# Mutating a minibinder against a bacterial LytTR-type protein

The binder covers a mixed surface on a bacterial HTH LytTR-type domain-containing protein: an exposed strand edge, a hydrophobic patch beside it, and a rim of polar side chains. The binder, 89 residues long, meets this surface mainly with its first strand and its second and third helices.

Target sequence: MNIFEYTFRMLEVHTKEGVYYQQAKISECLEKMRPYGFAMPHKSFVVNLDQVRGIKGYEITMMDGSVLPLSQKKGKAFREELNLFLAGRL

Starting binder: PDKVIIKTFFGDEEVSSFELDADTAKEDFKRLAEEAGKESPSLKRLFEDQGEQFDELSKGLSSDEIIKLLIQFGIPGAVALLANYISNQ

Here is the predicted structure of the unmutated complex.
């Protein structure tokens, strides 16, 4: 199973009338999240920019030391988004 | 009171769970913002703004309409929490 499957089954909504499952495509939610420092370095996931330590080549180092892939096609846009985030952080 | 519980999953694992109450939703979003803000200023701002937008749009709505609005405004926060979890895995 790929990361796209998680988008379709990530949410359970519990109400008085019952439980229903809400599919939320990450790409559709991303536009609401971008102003708050979220970006898509890879078609399969979104990262919280305030948790990014840095970028070296096509690897993103997170604050906890973990490493995530940055797709070649998204590299320029992601670096620009990170730079804008850091500039506006203050 | 009418409540909505939104749970997020990564595979079969429950990653987060939060509750929004139709009668106290403004304070619920505020509490979520403070809790999330301990680790992420971005999540704090997101929940704060979702709560303010919800509060403005919920005026004059019926109970059923408020529940639908809670879901609409809770989903971006839930997705952001999951994205933050995935970012740290």
């Amino acid at each position: 199973m790929n990361i796209f499957e998680y988008t379709f089954r990530m949410l359970e909504v519990h109400t008085k009338e019952g439980v229903y499952y809400q599919q939320a495509k990450i790409s559709e939610c991303l536009e609401k999240m971008r102003p708050y420092g979220f970006a898509m370095p890879h078609k399969s996931f979104v990262v919280n920019l305030d948790q990014v330590r840095g970028i070296k080549g096509y690897e993103i180092t997170m604050m906890d030391g973990s490493v995530l892939p940055l797709s070649q096609k998204k590299g320029k846009a992601f670096r620009e988004e990170l730079n804008l985030f850091l500039a506006g952080r203050l | 009171p009418d409540k909505v519980i939104i749970k997020t999953f990564f595979g079969d694992e429950e990653v987060s769970s939060f509750e929004l109450d139709a009668d106290t939703a403004k304070e619920d979003f505020k509490r979520l913002a403070e809790e999330a803000g301990k680790e992420s200023p971005s999540l704090k701002r997101l929940f704060e703004d979702q709560g303010e937008q919800f509060d403005e749009l919920s005026k004059g709505l019926s109970s059923d309409e408020i529940i639908k609005l809670l879901i609409q405004f809770g989903i971006p926060g839930a997705v952001a929490l999951l994205a933050n979890y995935i970012s740290n895995q």

All structures and binding changes here are computed predictions, not laboratory measurements. Each round mutates the reference, the best binder so far, and is judged against it.

## Round 1: K7→L + F9→Y + L43→Y + S87→Q

On the binder's strand, K7 and F9 pair with target E12 and M10. On its helices, L43 rests on target F38 and S87 hydrogen-bonds to the target's N48 backbone. What do these four substitutions do?

Result: The model rates binding about equally likely, so the reference stays. Y9 trades its backbone bond with target M10 for a hydrogen bond to E12, while Q87 loses the bond to target N48. Gains and losses may cancel.

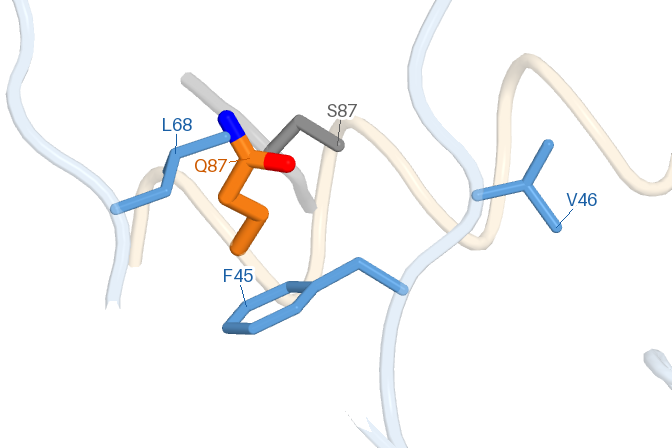
S87→Q near target F45, V46 and L68, with the old binder laid onto the new pose; old side chains are gray, new ones orange and target residues blue. In every panel, a dashed line is a polar contact in that particular model; the text goes by what most predictions agree on, which may be fewer bonds.

## Round 2: S42→N

Binder S42, early in the second helix, hydrogen-bonds to target D50 and the Y36 backbone. How does an amide compare with a hydroxyl here?

Result: By the model, this variant is more likely to bind, and it becomes the reference. N42 keeps those bonds, adds others to target N48 and the G37 backbone, and packs against target Y36, D50 and F85. The amide probably fills this polar niche more completely.

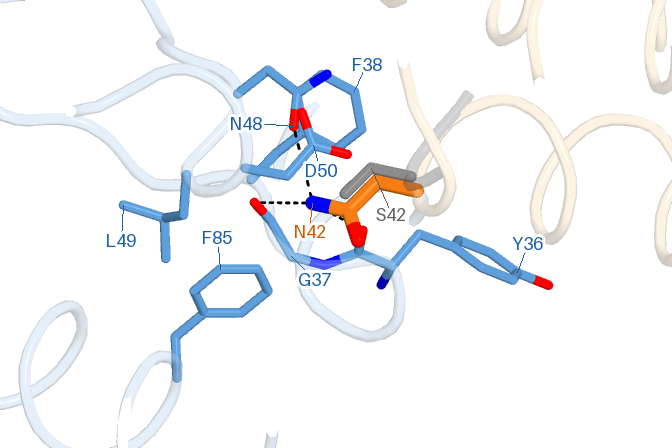
S42→N among target Y36, G37, N48, D50 and F85.

## Round 3: I6→Q + N42→Q + L43→Q + D64→E

Binder I6 grazes target L11 and E12, N42 holds its hydrogen-bond network, L43 lies on target F38, and D64 has no steady partner. What follows from three glutamines and a longer acid?

Result: Binding becomes far less likely in the model, which finds no reliable placement. The reference stands. Glutamine may be too long at 42 or too polar at 43, but neither change is isolated.

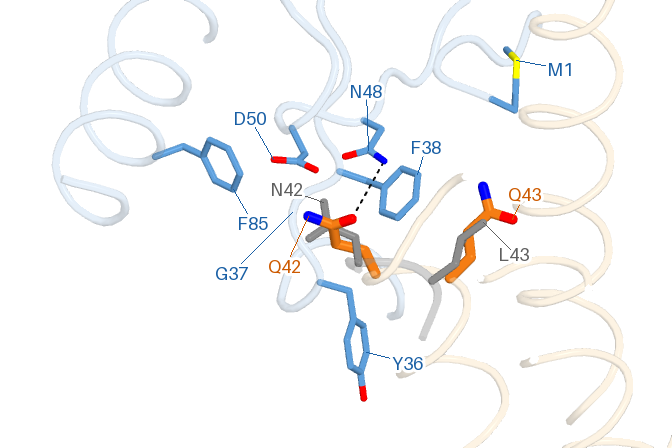
N42→Q + L43→Q near target Y36, F38, N48 and D50.

## Round 4: L46→M + I71→L

Binder L46, in the second helix, leans on target Y36, and I71, in the third, on target V13. Does reshaping these hydrophobic side chains matter?

Result: The model finds the pair more likely to bind, and both carry forward. Flexible M46 reaches target M33 as well as Y36, while L71 still meets target V13. The added reach is a plausible cause, though either mutation could be responsible.

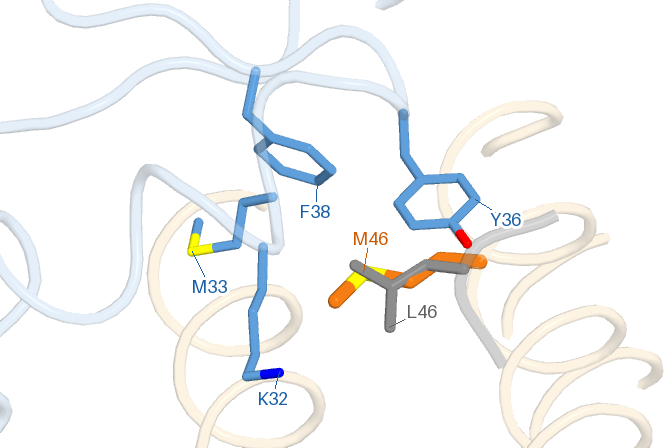
L46→M beside target K32, M33, Y36 and F38.

## Round 5: Y85→L

Binder Y85, late in the third helix, has no steady target contact. What happens when leucine replaces its ring?

Result: The variant is less likely to bind, by the model, and is dropped. L85 has no steady partner either, so the contacts do not explain the loss. Tyrosine may support the binder's own fold.

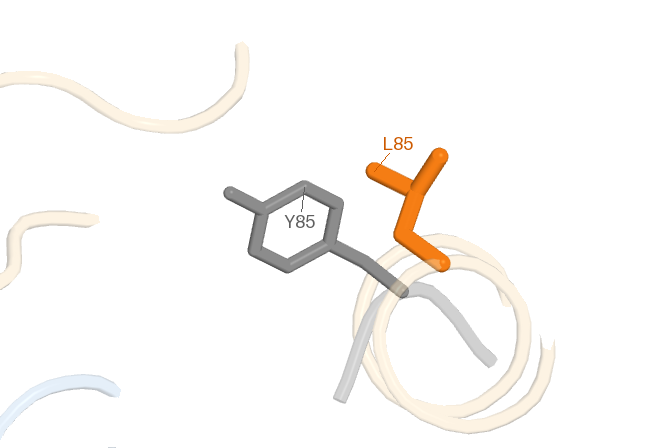
Y85→L, with no target residue close enough to draw.

## Round 6: M46→E + L71→S + S87→D + N88→F

Binder M46 packs against target M33 and Y36, and L71 against target V13. Further along, S87 bonds to the target's N48 backbone and N88 touches target Q51. How do two acids, a serine and a ring fare?

Result: The model makes binding far less likely and offers no trustworthy pose, so the set is discarded. Polar groups at two hydrophobic contacts are a reasonable suspect, though all four changes could contribute.

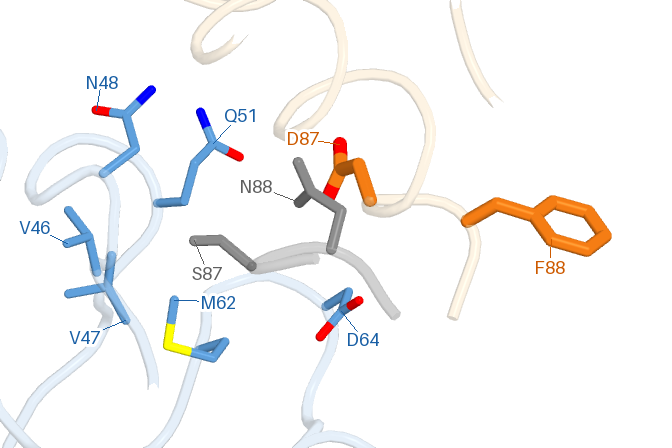
S87→D + N88→F near target N48, Q51 and D64, with the variant laid onto the earlier design's pose.

## Round 7: F9→W + L82→I

Binder F9 now only packs against target E12, and L82 in the third helix has no lasting contact. What do a larger ring and a β-branched side chain bring?

Result: The predicted likelihood of binding hardly moves, and the reference stays. W9 pairs with the target's M10 backbone and hydrogen-bonds to E12, while I82 stays unengaged. Extra bonds need not mean a better prediction.

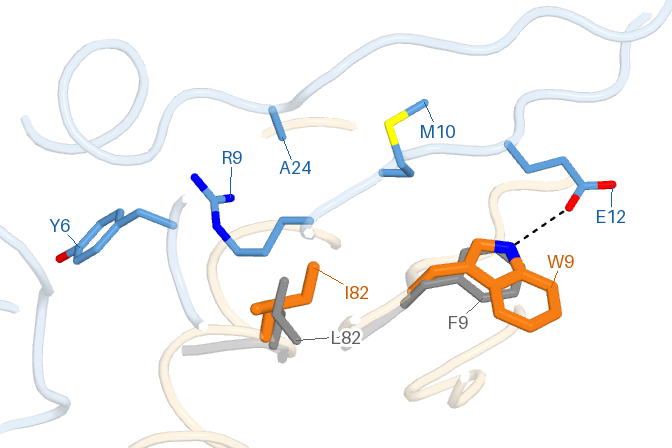
F9→W + L82→I near target R9, M10 and E12.

## Round 8: G11→D

Binder G11, in the loop after the first strand, makes no steady target contact. What does an acidic side chain do here?

Result: The model sees essentially no change, and the mutation is set aside. D11 only brushes target Y6, probably too lightly to matter.

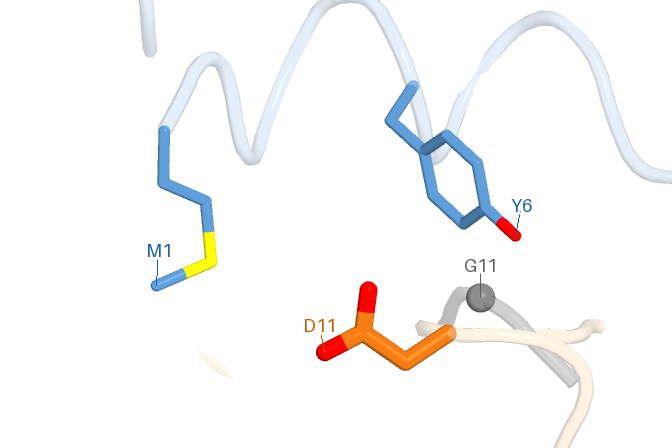
G11→D near target M1 and Y6.

## Round 9: F9→M + N42→S

Binder F9 lies against target E12, while N42 engages target Y36, G37, N48, D50 and F85. What comes of methionine at 9 and a return to serine at 42?

Result: This pair is far less likely to bind, by the model, and is rejected. M9 still touches target E12, but S42 loses the packing and the bonds to target G37 and N48. Round 2 points to serine as one cause, though methionine may add to the loss.

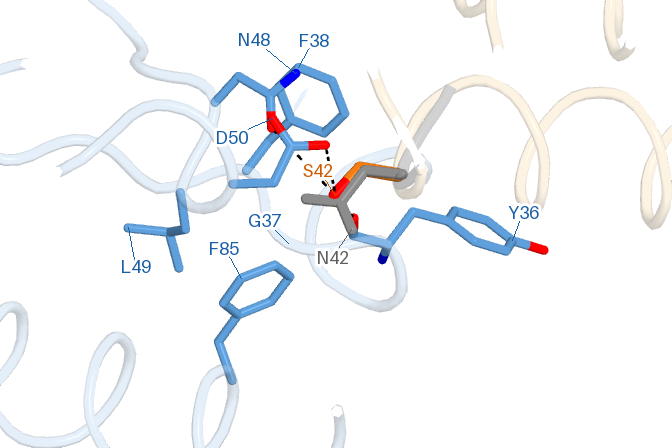
N42→S among target Y36, G37, N48, D50 and F85.

## Round 10: I67→R + P76→T

In the binder's third helix, I67 has no steady partner and P76 touches target K32. How are two more polar residues received?

Result: Binding is about as likely as before in the model, leaving the reference in place. R67 finds no partner, and T76 touches target M33 instead, while binder M46 loses that contact. This looks like an even exchange.

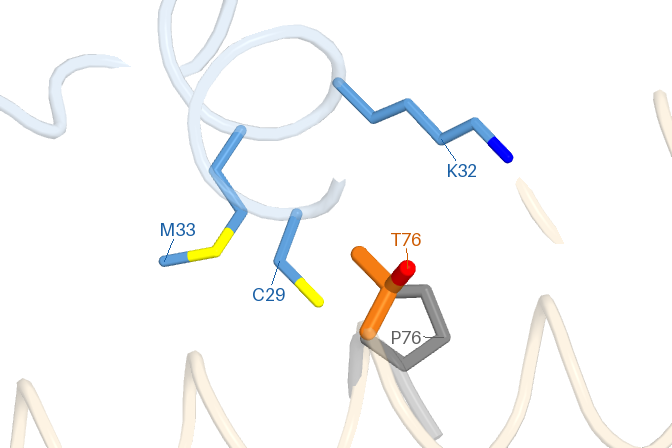
P76→T beside target C29, K32 and M33.

## Round 11: T8→I

Binder T8, on the first strand, packs against target L11. What if it becomes fully hydrophobic?

Result: The model rates the two about equally likely to bind, so threonine stays. I8 meets the same leucine, suggesting that either β-branched side chain serves.

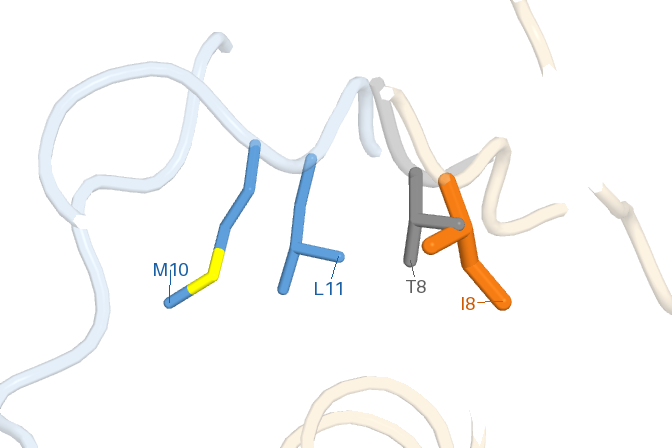
T8→I next to target M10 and L11.

## Round 12: K7→A + D49→Y + Q72→E + L82→Y

Binder K7 pairs with the target's E12 backbone, and D49 hydrogen-bonds to target Y36. Q72 skims target K32, and L82 has no steady contact. What do alanine, glutamate and two tyrosines change?

Result: The variant is far less likely to bind, according to the model, with no dependable pose. Nothing carries forward. Losing the D49 bond or crowding in two rings could be responsible, but the effects cannot be separated.

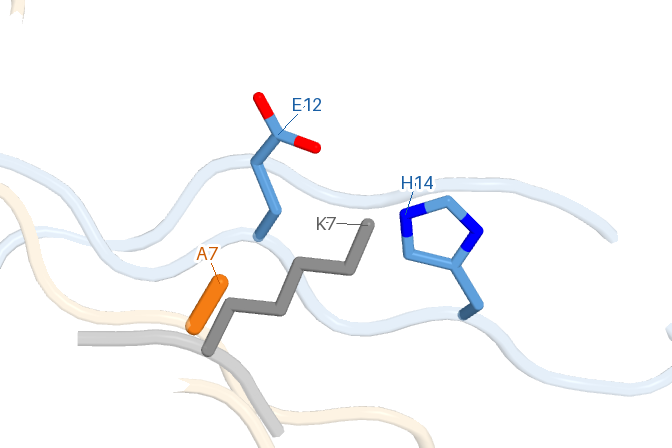
K7→A beside target E12 and H14.

## Round 13: F10→L + I86→L

Neither binder F10, ending the first strand, nor I86, in the third helix, holds a steady target contact in the reference. Does leucine at both make a difference?

Result: By the model, binding is about equally likely, and the reference holds. L10 grazes target I3 and T7, and L86 stays unengaged, so the interface appears little altered.

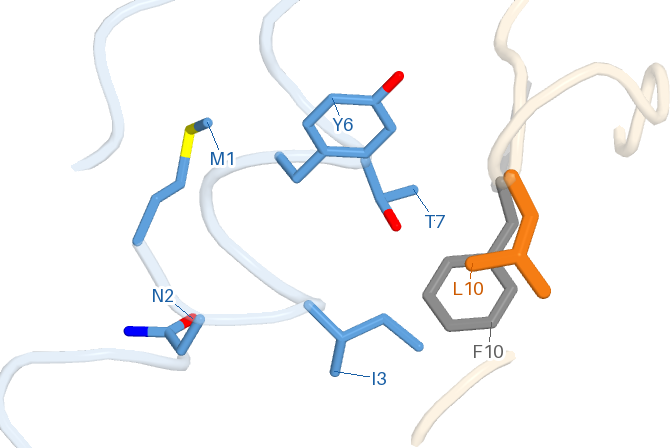
F10→L near target I3, Y6 and T7.

## Round 14: F9→W + F10→L + G11→D + Q72→D

Binder F9 touches target E12, F10 and G11 lack steady partners, and Q72 skims target K32. How do three previously tried mutations behave alongside a new aspartate?

Result: Together they make binding more likely, by the model, and all four enter the reference. W9 bonds to target M10 and E12, L10 and D11 pack against target T7, and D11 hydrogen-bonds to the target's F8 backbone. The three neighbors may cooperate to extend the strand pairing, since none brought a gain in its earlier round. D72 still only skims target K32, but its contribution cannot be excluded.

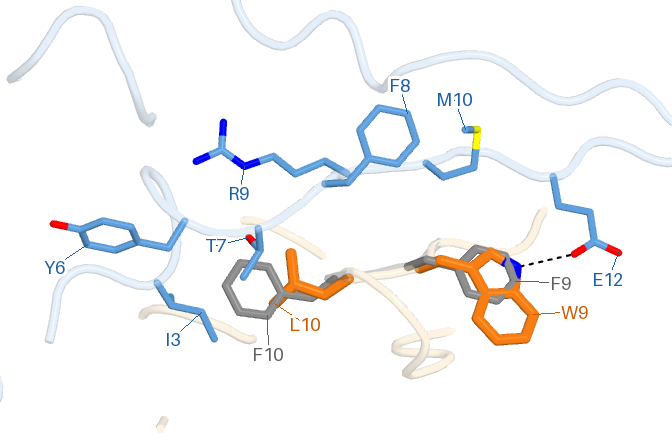
F9→W + F10→L along target T7, F8, M10 and E12.

## Round 15: I5→Y + D11→V + Q53→S + N88→Y

Binder I5 pairs with and packs against target H14, while D11 holds target T7 and F8. Q53 brushes target Y36, and N88 touches target Q51. What is the effect of replacing all four?

Result: The model judges binding far less likely, and the reference is kept. The binder sits differently, with Y5 on target T7 and the other three without steady contacts. Disturbing both ends of the paired strand may explain the move.

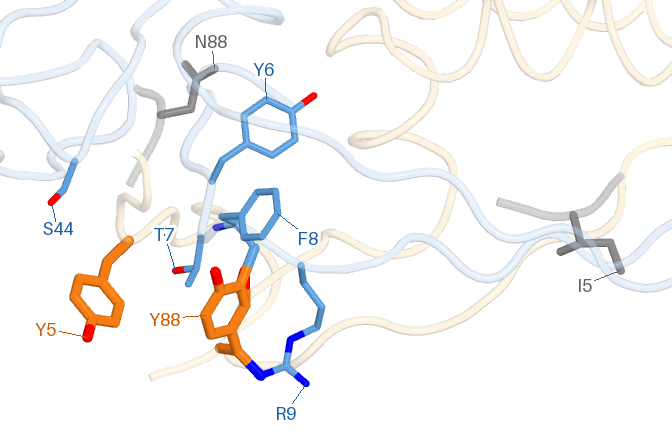
I5→Y + N88→Y with target Y6, T7, F8 and R9, the old binder laid onto the new pose.

## Round 16: Q53→E + N88→R

Binder Q53, in the second helix, lightly touches target Y36, and N88 rests on target Q51. How do charges fare at these positions?

Result: Binding is less likely in the model, so neither is kept. E53 loses its light contact, yet R88 adds a hydrogen bond to target Q51. The contacts give no clear reason for the decline.

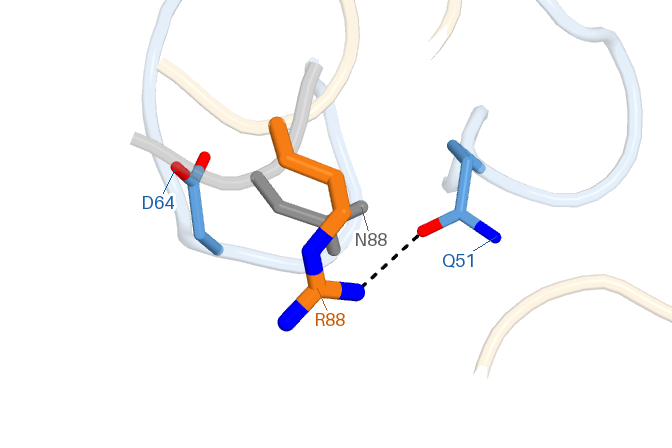
N88→R near target Q51 and D64.

## Round 17: Q53→G + D72→E + A80→D + Q89→M

Binder Q53 and D72 graze target Y36 and K32. A80 nestles against target M33 and F38, and the backbone of Q89 bonds to target D64. Where do these four substitutions lead?

Result: By the model, the variant is far less likely to bind, and it is discarded. The pose shifts, with D80 forming a salt bridge to target R9 and the other three lacking steady contacts. A charge probably fits poorly in alanine's hydrophobic spot, though this is not tested alone.

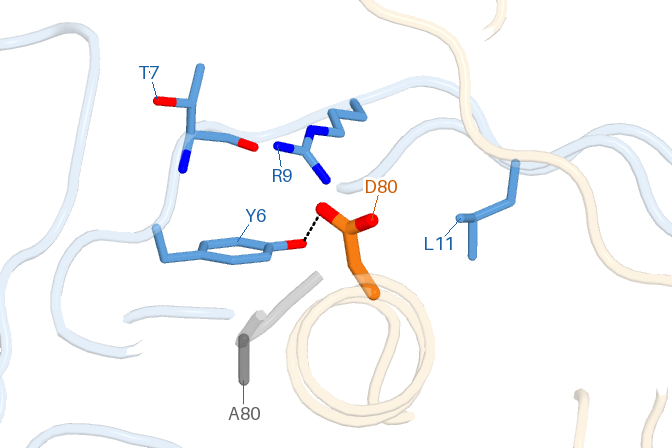
A80→D near target Y6, R9 and L11, with the old binder laid onto the new pose.

## What this target wants from a binder

The best design comes from round 14 and carries F9→W + F10→L + G11→D + S42→N + L46→M + I71→L + Q72→D. The model places it confidently and finds it far more likely to bind than the starting binder.

Final binder: PDKVIIKTWLDDEEVSSFELDADTAKEDFKRLAEEAGKESPNLKRMFEDQGEQFDELSKGLSSDEIIKLLLDFGIPGAVALLANYISNQ

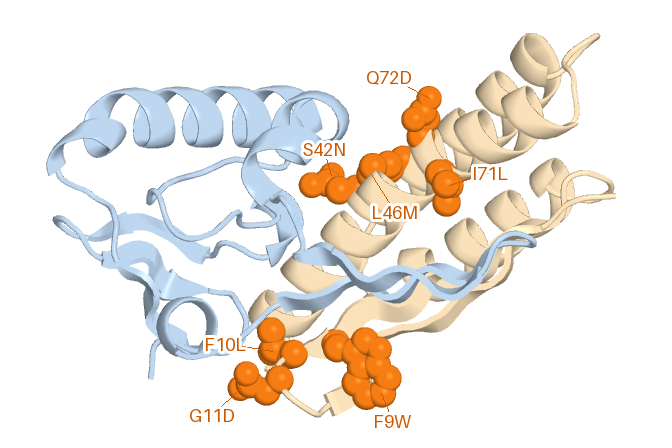
The final complex, with the target pale blue, the binder pale orange and side chains that differ from the start as orange spheres.

The predictions favor a binder strand whose positions 5, 7, 9 and 11 pair with the backbone of target H14, E12, M10 and F8. W9, L10 and D11 are favored as a group, together with D72.

At the polar rim, they favor asparagine at binder position 42, the only gain traced to one mutation. It bonds to target Y36, G37, N48 and D50, with binder S40 and N84 adding bonds nearby, and R45 and D49 also holding target Y36.

On the hydrophobic patch, the favored design places nonpolar L43, M46, V79, A80 and A83 against target L11, M33, Y36 and F38, with small side chains at 80 and 83.

The predictions argue against leucine in place of binder Y85. More tentatively, because these changes come in groups, they discourage polar or charged residues at 43, 46, 71 and 80, glutamine or serine at 42, disturbing both ends of the strand, and charges at 53 and 88 together.